The target was a lysozyme inhibitor LprI-like N-terminal domain-containing protein from Jeongeupia, or possibly one domain of it: MRSALLSLLLIAGLVHAEPSPPAISECDQRSSNRAELSQCLGQLETGAVRDRLNAEAAARAAMRRLEQTTPASQALSTFETDVAAYAAYRSAHCAWAGASFFGGSIAAVAMQTCRIDMDRRRADELSRFYMN

The starting design was a minibinder of 64 residues: MTPEDRRMQDLAMQVIRADDRGEPVDRDLAQRTLRHMETMGTPAAVFIAAMVRLILKDRGWPTD

Here is the predicted structure of the unmutated complex.
């Protein structure tokens, strides 16, 4: 009975895993005014950028090792193309997210939260593909 | 999206734009639109709810 309960808890945990909350929701819960919101989002952005860059560096190192054993794979060059395409897409997508609010301070918040949420997902995605 | 969801989202955006322009903000409208945005669950509604909630907080108005 104890082993079956532990197995059910593990399965339930996987089935009910929640994604990270949106950056705007996380900072809204912690903030009582615009200055606190801005400070919170700045801290999340610094962390999200760091996490994405670290994940890219780890993936890049893995692709270099793969090319040493499988030179025709083009693993490193295709990864660098993916990195460049992500950066271009992130810039364009978040500019559009901001533009949808017709400018002003809300547009800047929308752009910033877009960048945070995208970089967090990117870091997580690279970690899963790299470990697979 | 239902027509009511679209109407309430449009009204919430009017609240946000009035605040950004320094125009008068209707407290009751801000509170009603916030409650509706909280029910929708879409990414846009989550973002809009956070902005309306911030407007209420900045003015010391109840958010619940």
């Amino acid at each position: 009975m104890r082993s079956a309960l532990l197995s059910l808890l593990l399965i339930a945990g996987l089935v009910h895993a929640e994604p990270s909350p949106p950056a705007i929701s996380e900072c809204d819960q912690r903030s009582s005014n615009r200055a606190e919101l801005s400070q919170c989002l700045g801290q999340l952005e610094t962390g999200a950028v760091r996490d994405r860059l670290n994940a890219e560096a780890a993936a890049r190192a893995a692709m270099r090792r793969l090319e040493q054993t499988t030179p025709a794979s083009q693993a490193l060059s295709t990864f660098e193309t993916d990195v460049a395409a992500y950066a271009a897409y992130r810039s364009a997508h978040c500019a559009w997210a901001g533009a949808s609010f017709f400018g002003g301070s809300i547009a800047a918040v929308a752009m910033q939260t877009c960048r945070i949420d995208m970089d967090r997902r990117r870091a997580d995605e690279l970690s899963r593909f790299y470990m697979n | 999206m239902t027509p009511e969801d679209r109407r309430m989202q449009d009204l919430a955006m009017q609240v946000i734009r009035a605040d950004d322009r320094g125009e008068p903000v209707d407290r009751d409208l801000a509170q009603r639109t916030l409650r509706h945005m909280e029910t929708m669950g879409t990414p846009a509604a989550v973002f809009i709810a956070a902005m309306v909630r911030l407007i209420l907080k900045d003015r010391g108005w109840p958010t619940d």

The site on the target had a hydrophobic patch, formed by I24, F101, I106, V109 and A110, and a polar stretch running from the acidic D28 through the loop residues S31, S32 and N33 to the basic R34. The binder met it with two helices. From helix 3, F47, I48, A50 and M51 lay against the patch, while R53, L54, K57 and D58 faced the polar stretch. From helix 1, M13, I16 and R17 reached the target's F101, I106 and F102, respectively, and D19 and D20 made polar contacts with its R34 and S105.

Every structure and binding outcome described here was predicted by computation, and none was measured. Each mutant was made from the best design up to that point, the incumbent, and was compared with it.

The first mutant carried I55V, in helix 3, where the isoleucine had only grazed the target's R34. The predicted effect was positive, and the mutant became the incumbent. The valine made no lasting contact with the target, and the binder's R17 no longer rested on target F102. These contacts did not explain the gain.

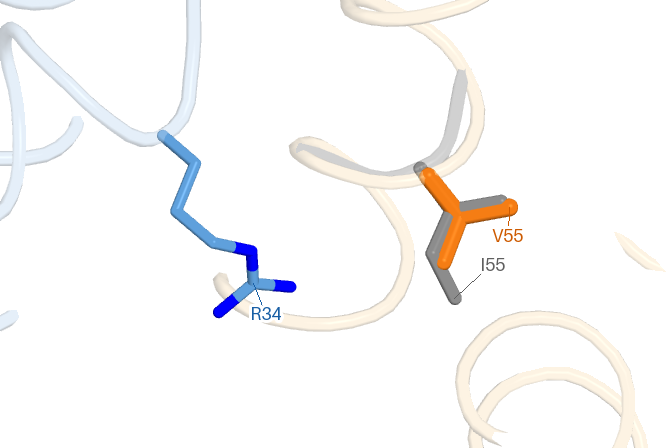
The I55V substitution near target R34, with the old side chain in gray, the new one in orange and the target in blue. Only one of the repeated predictions is pictured each time, with dashes for its possible hydrogen bonds; the text counts only contacts that most of the models share.

The substitution R53N replaced a helix 3 arginine that lay against the target's D28 and formed a salt bridge with it. Its predicted effect was negative. Asparagine still touched D28 and made a hydrogen bond to it, and the binder's V46 picked up a contact with target P22. A neutral amide was probably a poorer partner for the carboxylate than a positive charge had been.

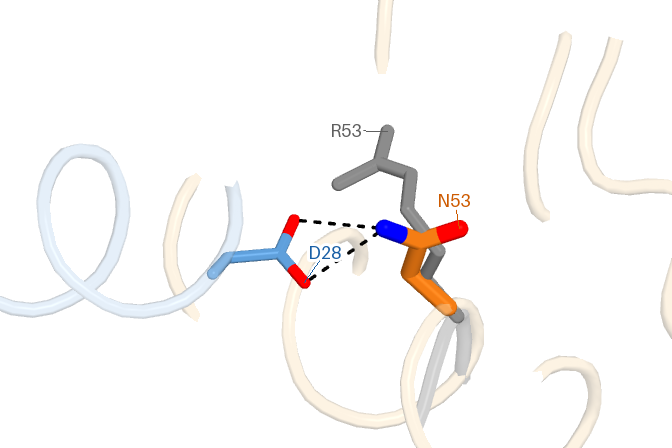
R53N beside the target's D28.

At position 50, also in helix 3, an alanine sat against the target's I24 and D28. Replacing it with lysine, A50K, had a strongly negative predicted effect. The lysine reached target I24, S25 and D28 and even formed a salt bridge with the aspartate. However, the binder's M13, M51 and R53 lost their packing against F101, I24 and D28, respectively. The long side chain seemed to gain its contacts by disturbing the fit elsewhere.

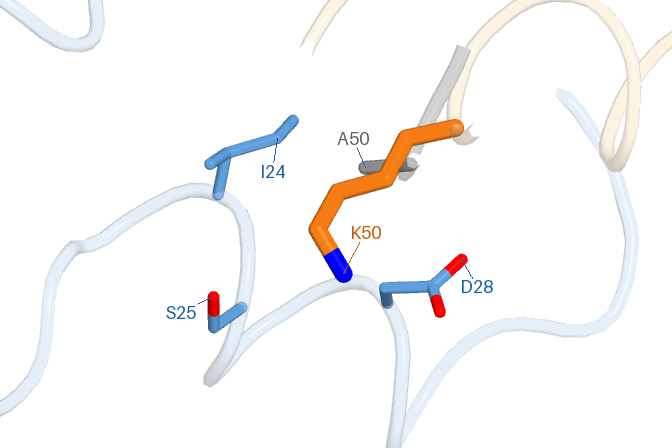
A50K with target residues I24, S25 and D28.

In helix 1, D20N removed the charge from an aspartate that was hydrogen-bonded to the target's S105. The predicted effect was negative. Asparagine lost that bond and only brushed target G103 and I106. Although the two side chains are nearly the same shape, a carboxylate is the stronger hydrogen-bond acceptor, which may have mattered here.

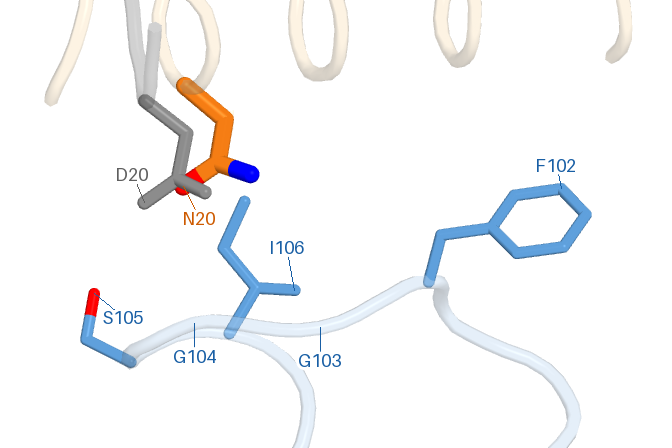
D20N with target residues F102, G103, G104, S105 and I106.

The binder's L54, in helix 3, rested on the target's N33 and R34. For L54R, the predicted effect was strongly negative. The new arginine still lay against R34, bringing two positive charges close together, and repulsion between them was the likely cause. A leucine can pack along the hydrocarbon part of an arginine without paying that cost.

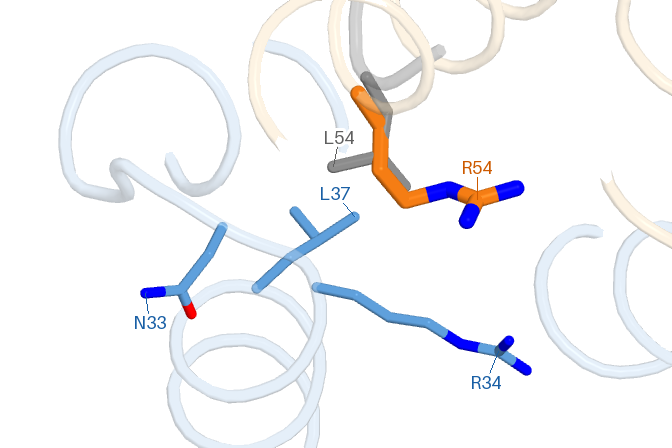
L54R near the target's N33, R34 and L37.

With R53M, the arginine paired with target D28 became a methionine. This proved strongly negative in the prediction. Methionine stayed in contact with D28 but could form no salt bridge, and the binder's M51 came away from target V109. Taken with R53N, the result suggested that touching the aspartate was not enough, and that a hydrogen bond only partly made up for a missing charge.

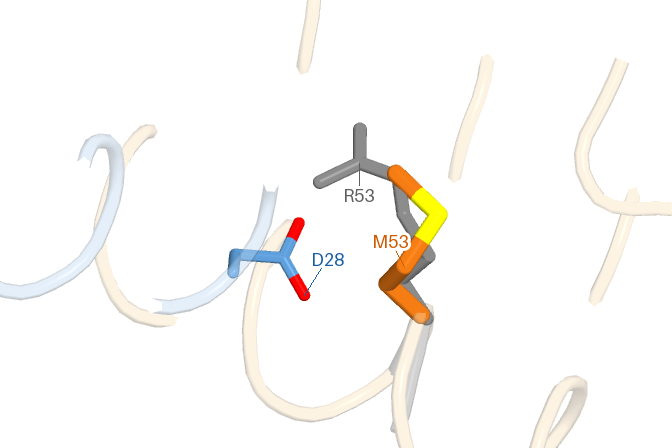
R53M beside the target's D28.

The substitution R53P put proline in place of the same salt-bridging arginine. The predicted effect was large and negative. Proline had no stable contact with the target, the binder's M51 lost target I24, and its K57 lost both the salt bridge and the backbone hydrogen bond to D28. Because proline lacks the amide hydrogen that a helix normally uses, it probably distorted helix 3 as well as removing the charge.

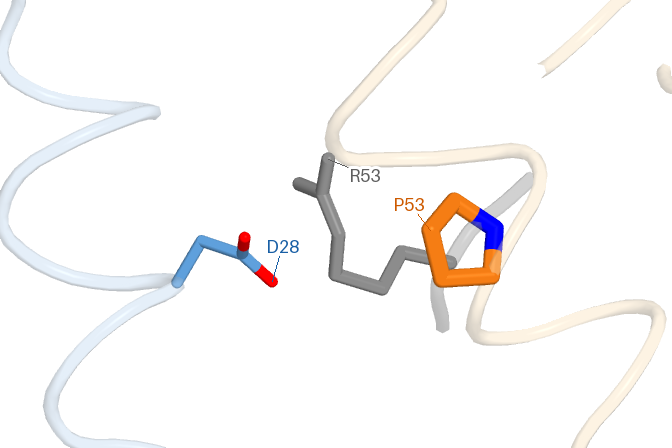
R53P beside the target's D28.

A double mutant combined M51L and K57Y in helix 3. The methionine had touched the target's I24, I106 and V109. The lysine had formed a salt bridge with target D28, donated hydrogen bonds to the backbone of D28 and S31, and lain against S32. Together the substitutions had a strongly negative predicted effect. Leucine scarcely reached I106, tyrosine kept only the contact with S32, and the binder's F47 lost I106. Hydrophobic packing and polar bonding had both suffered, so neither substitution could be blamed alone.

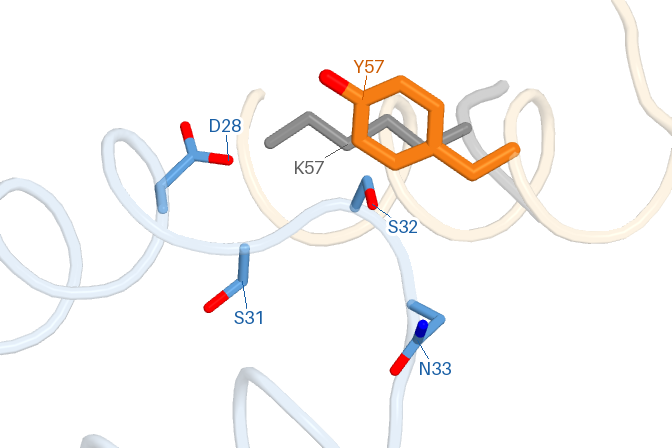
K57Y with target residues D28, S31, S32 and N33.

The binder's F47 projected from helix 3 onto the hydrophobic patch, touching the target's I24, F101, I106, V109 and A110. The predicted effect of F47M was positive, and the incumbent now carried both I55V and F47M. Methionine gave up V109, reached target T113 and kept the rest of the patch. Nearby, the binder's M51 exchanged its contact with I24 for one with S105. A flexible nonpolar chain may have followed this surface more easily than a rigid ring.

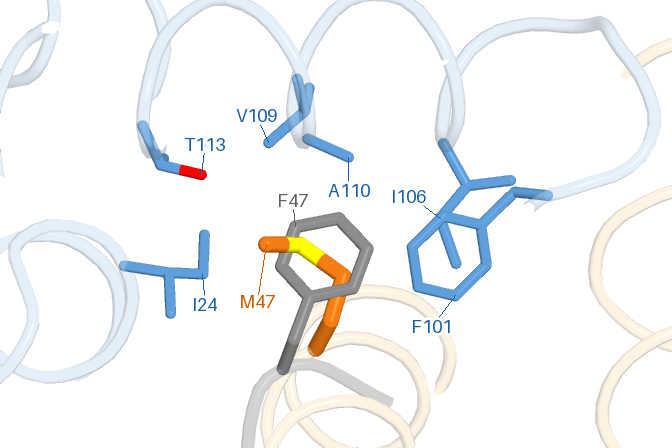
F47M among the target's I24, F101, I106, V109, A110 and T113.

Next, M51L was made by itself, at a methionine that now touched the target's S105, I106 and V109. The prediction showed a negative effect. Leucine held only I106. The binder's M47 gained V109 but lost I106 and T113, and its L54 lost R34. Leucine is comparably hydrophobic but shorter and branched, so the reach of methionine appeared to matter at this position.

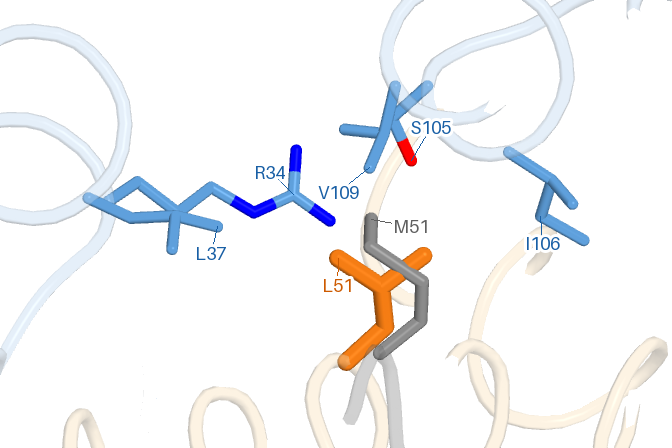
M51L with target residues R34, L37, S105, I106 and V109.

The substitution R21Q changed a helix 1 arginine that had no persistent contact with the target. Its predicted effect was neutral, and the incumbent was retained. Glutamine did not engage the target either, as would be expected of a position outside the working interface.

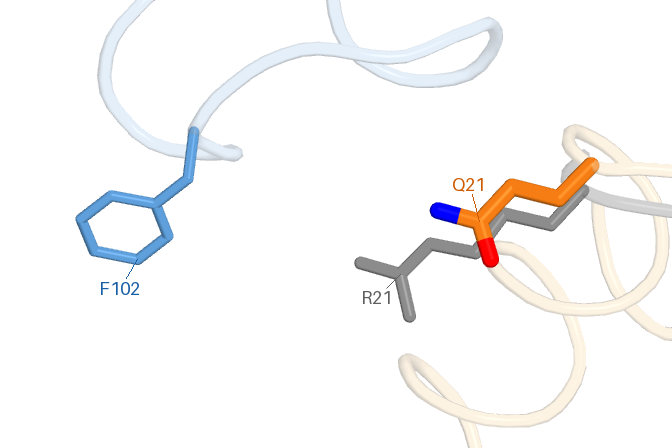
R21Q shown with the target's F102.

Another mutant paired M47L with K57R. The methionine had covered the target's I24, F101, I106, A110 and T113, while the lysine had engaged D28, S31 and S32. The predicted effect was negligible, and neither substitution was carried into the next mutant. Leucine covered the patch with V109 in place of T113, and arginine reproduced the lysine's salt bridge, backbone hydrogen bonds and packing. Both seemed to preserve the necessary chemistry, although opposing effects could have cancelled.

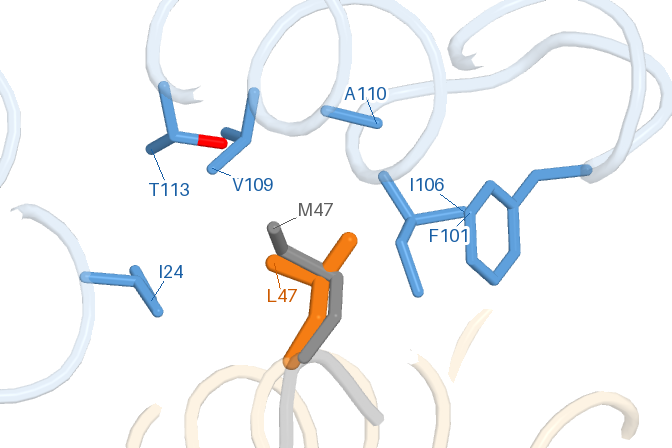
M47L among the target's I24, F101, I106, V109, A110 and T113.

In helix 1, M13 lay against the target's F101 and I106. Enlarging it through M13W gave a negative predicted effect. Tryptophan kept the contact with I106 but lost F101. Despite its greater surface, the rigid indole apparently could not settle against both residues as methionine had.

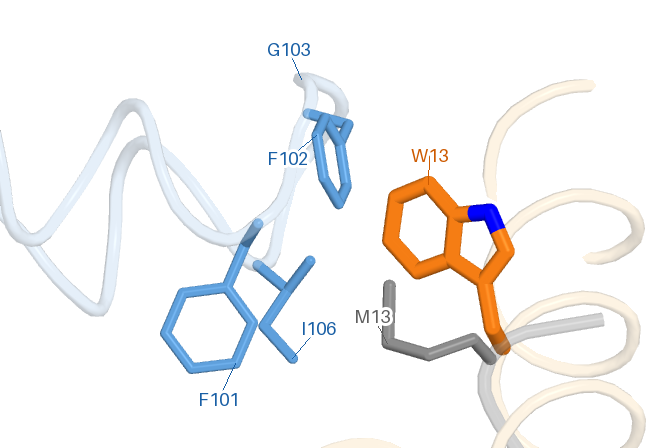
M13W with target residues F101, F102, G103 and I106.

The substitutions M47E and K57R were then made together, changing the methionine on the target's hydrophobic patch and the lysine bound to its D28 and S31. Their predicted effect was negative. Glutamate touched target I24 and F101 and made a hydrogen bond to T113, but it lost I106 and A110. Arginine again kept the lysine's contacts. This mutant differed from the neutral M47L and K57R pair only at position 47, which pointed to the glutamate. A hydrogen bond probably could not repay the cost of placing a charge among nonpolar side chains.

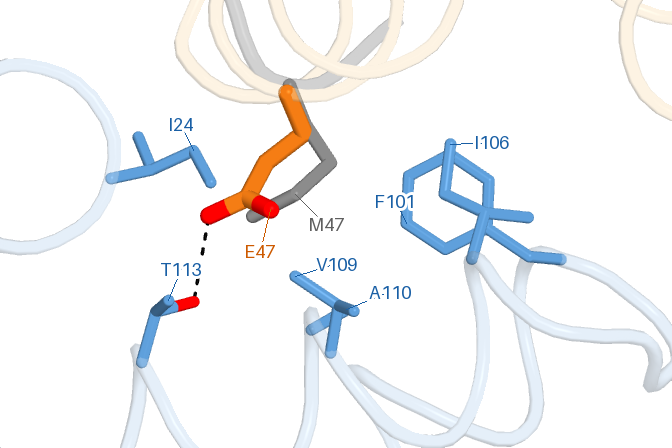
M47E among the target's I24, F101, I106, V109, A110 and T113.

The pair R17I and V46M involved both contacting helices. In the incumbent, R17 of helix 1 had no regular partner on the target, and V46 of helix 3 only skimmed the target's I24 and S25. The predicted effect came out negative. Neither new side chain made a lasting contact, although the binder's L54 gained target S31 and S32. The contacts offered no clear reason for the decline, and the two substitutions could not be separated.

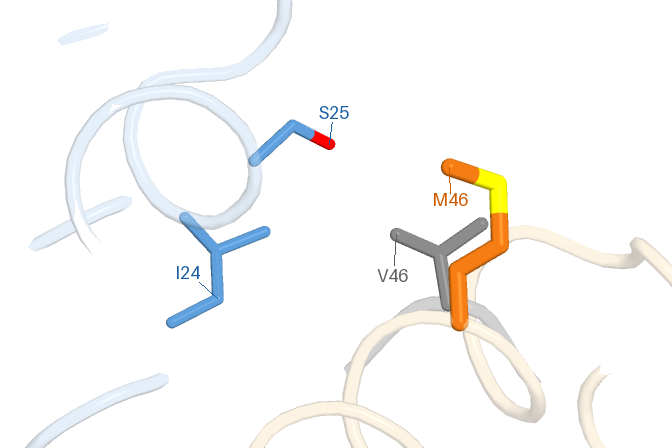
V46M near the target's I24 and S25.

The mutant with D19A and A50G shortened two side chains. The helix 1 aspartate had formed a salt bridge with the target's R34, and the helix 3 alanine had sat against its I24 and D28. A strongly negative effect was predicted. Both new residues barely reached those partners, and the binder's M47 shifted from target I106 to V109. The missing salt bridge, the lost methyl packing and the low helix propensity of glycine could each have contributed, in unknown shares.

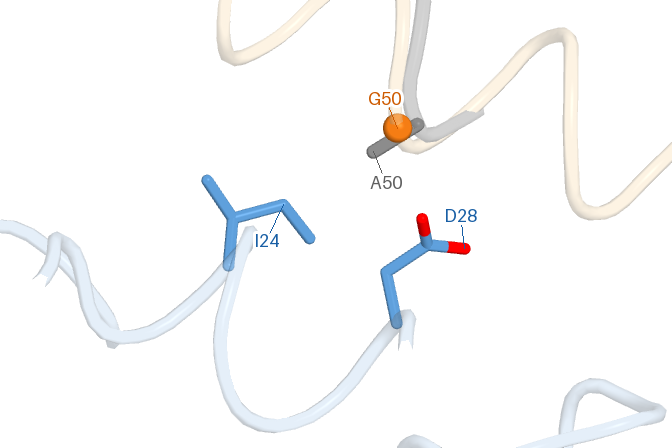
A50G near the target's I24 and D28.

In helix 3, M47L was combined with D58E. The methionine had lain across the hydrophobic patch as far as target T113, and the aspartate, in the incumbent, was hydrogen-bonded to the backbone of target R34. The predicted effect was positive, and this mutant became the incumbent. Leucine touched the target's I24, F101, I106, V109 and A110. Glutamate kept the backbone bond and added packing against N33, while the binder's L54 gained S31 and S32. The longer acid may have suited the target's loop, but neither substitution was tested alone, so the gain belonged to the pair.

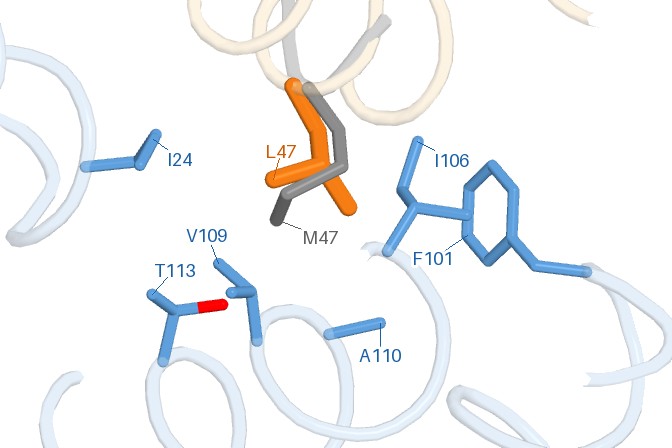
M47L with target residues I24, F101, I106, V109, A110 and T113.

That mutant was the best design of the series. It differed from the start by F47L, I55V and D58E, whose combined predicted effect was strongly positive, and its interface was modelled with confidence. Its sequence was: MTPEDRRMQDLAMQVIRADDRGEPVDRDLAQRTLRHMETMGTPAAVLIAAMVRLVLKERGWPTD

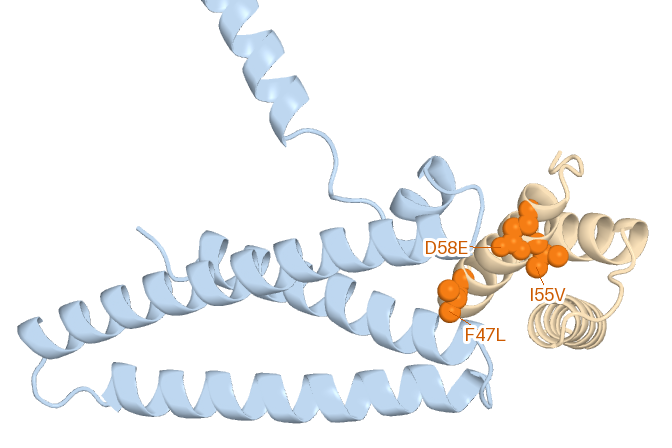
The whole final complex, with the target in pale blue, the binder in pale orange and the side chains that differ from the start as orange spheres.

Overall, the predictions favored a binder that covered the target's hydrophobic patch with nonpolar side chains of the right shape. At binder position 47 that meant methionine or leucine, and at positions 13 and 51 it meant methionine, with I16 and I48 completing the packing in the model. Position 50, close against target I24 and D28, did best as a small alanine.

Around the patch, the predictions favored complementary polar groups. The target's D28 was best met by arginine at binder position 53 and by lysine or arginine at 57, which also bonded to the target's backbone. Around target R34 and S105, the best design placed aspartates at 19 and 20, glutamate at 58 and an uncharged leucine at 54. The changes predicted to weaken binding included removing the charge at 20 or 53, placing a positive charge beside target R34 or an acid on the hydrophobic patch, putting large side chains at 13 or 50, shortening the reach at 51, and introducing proline within helix 3.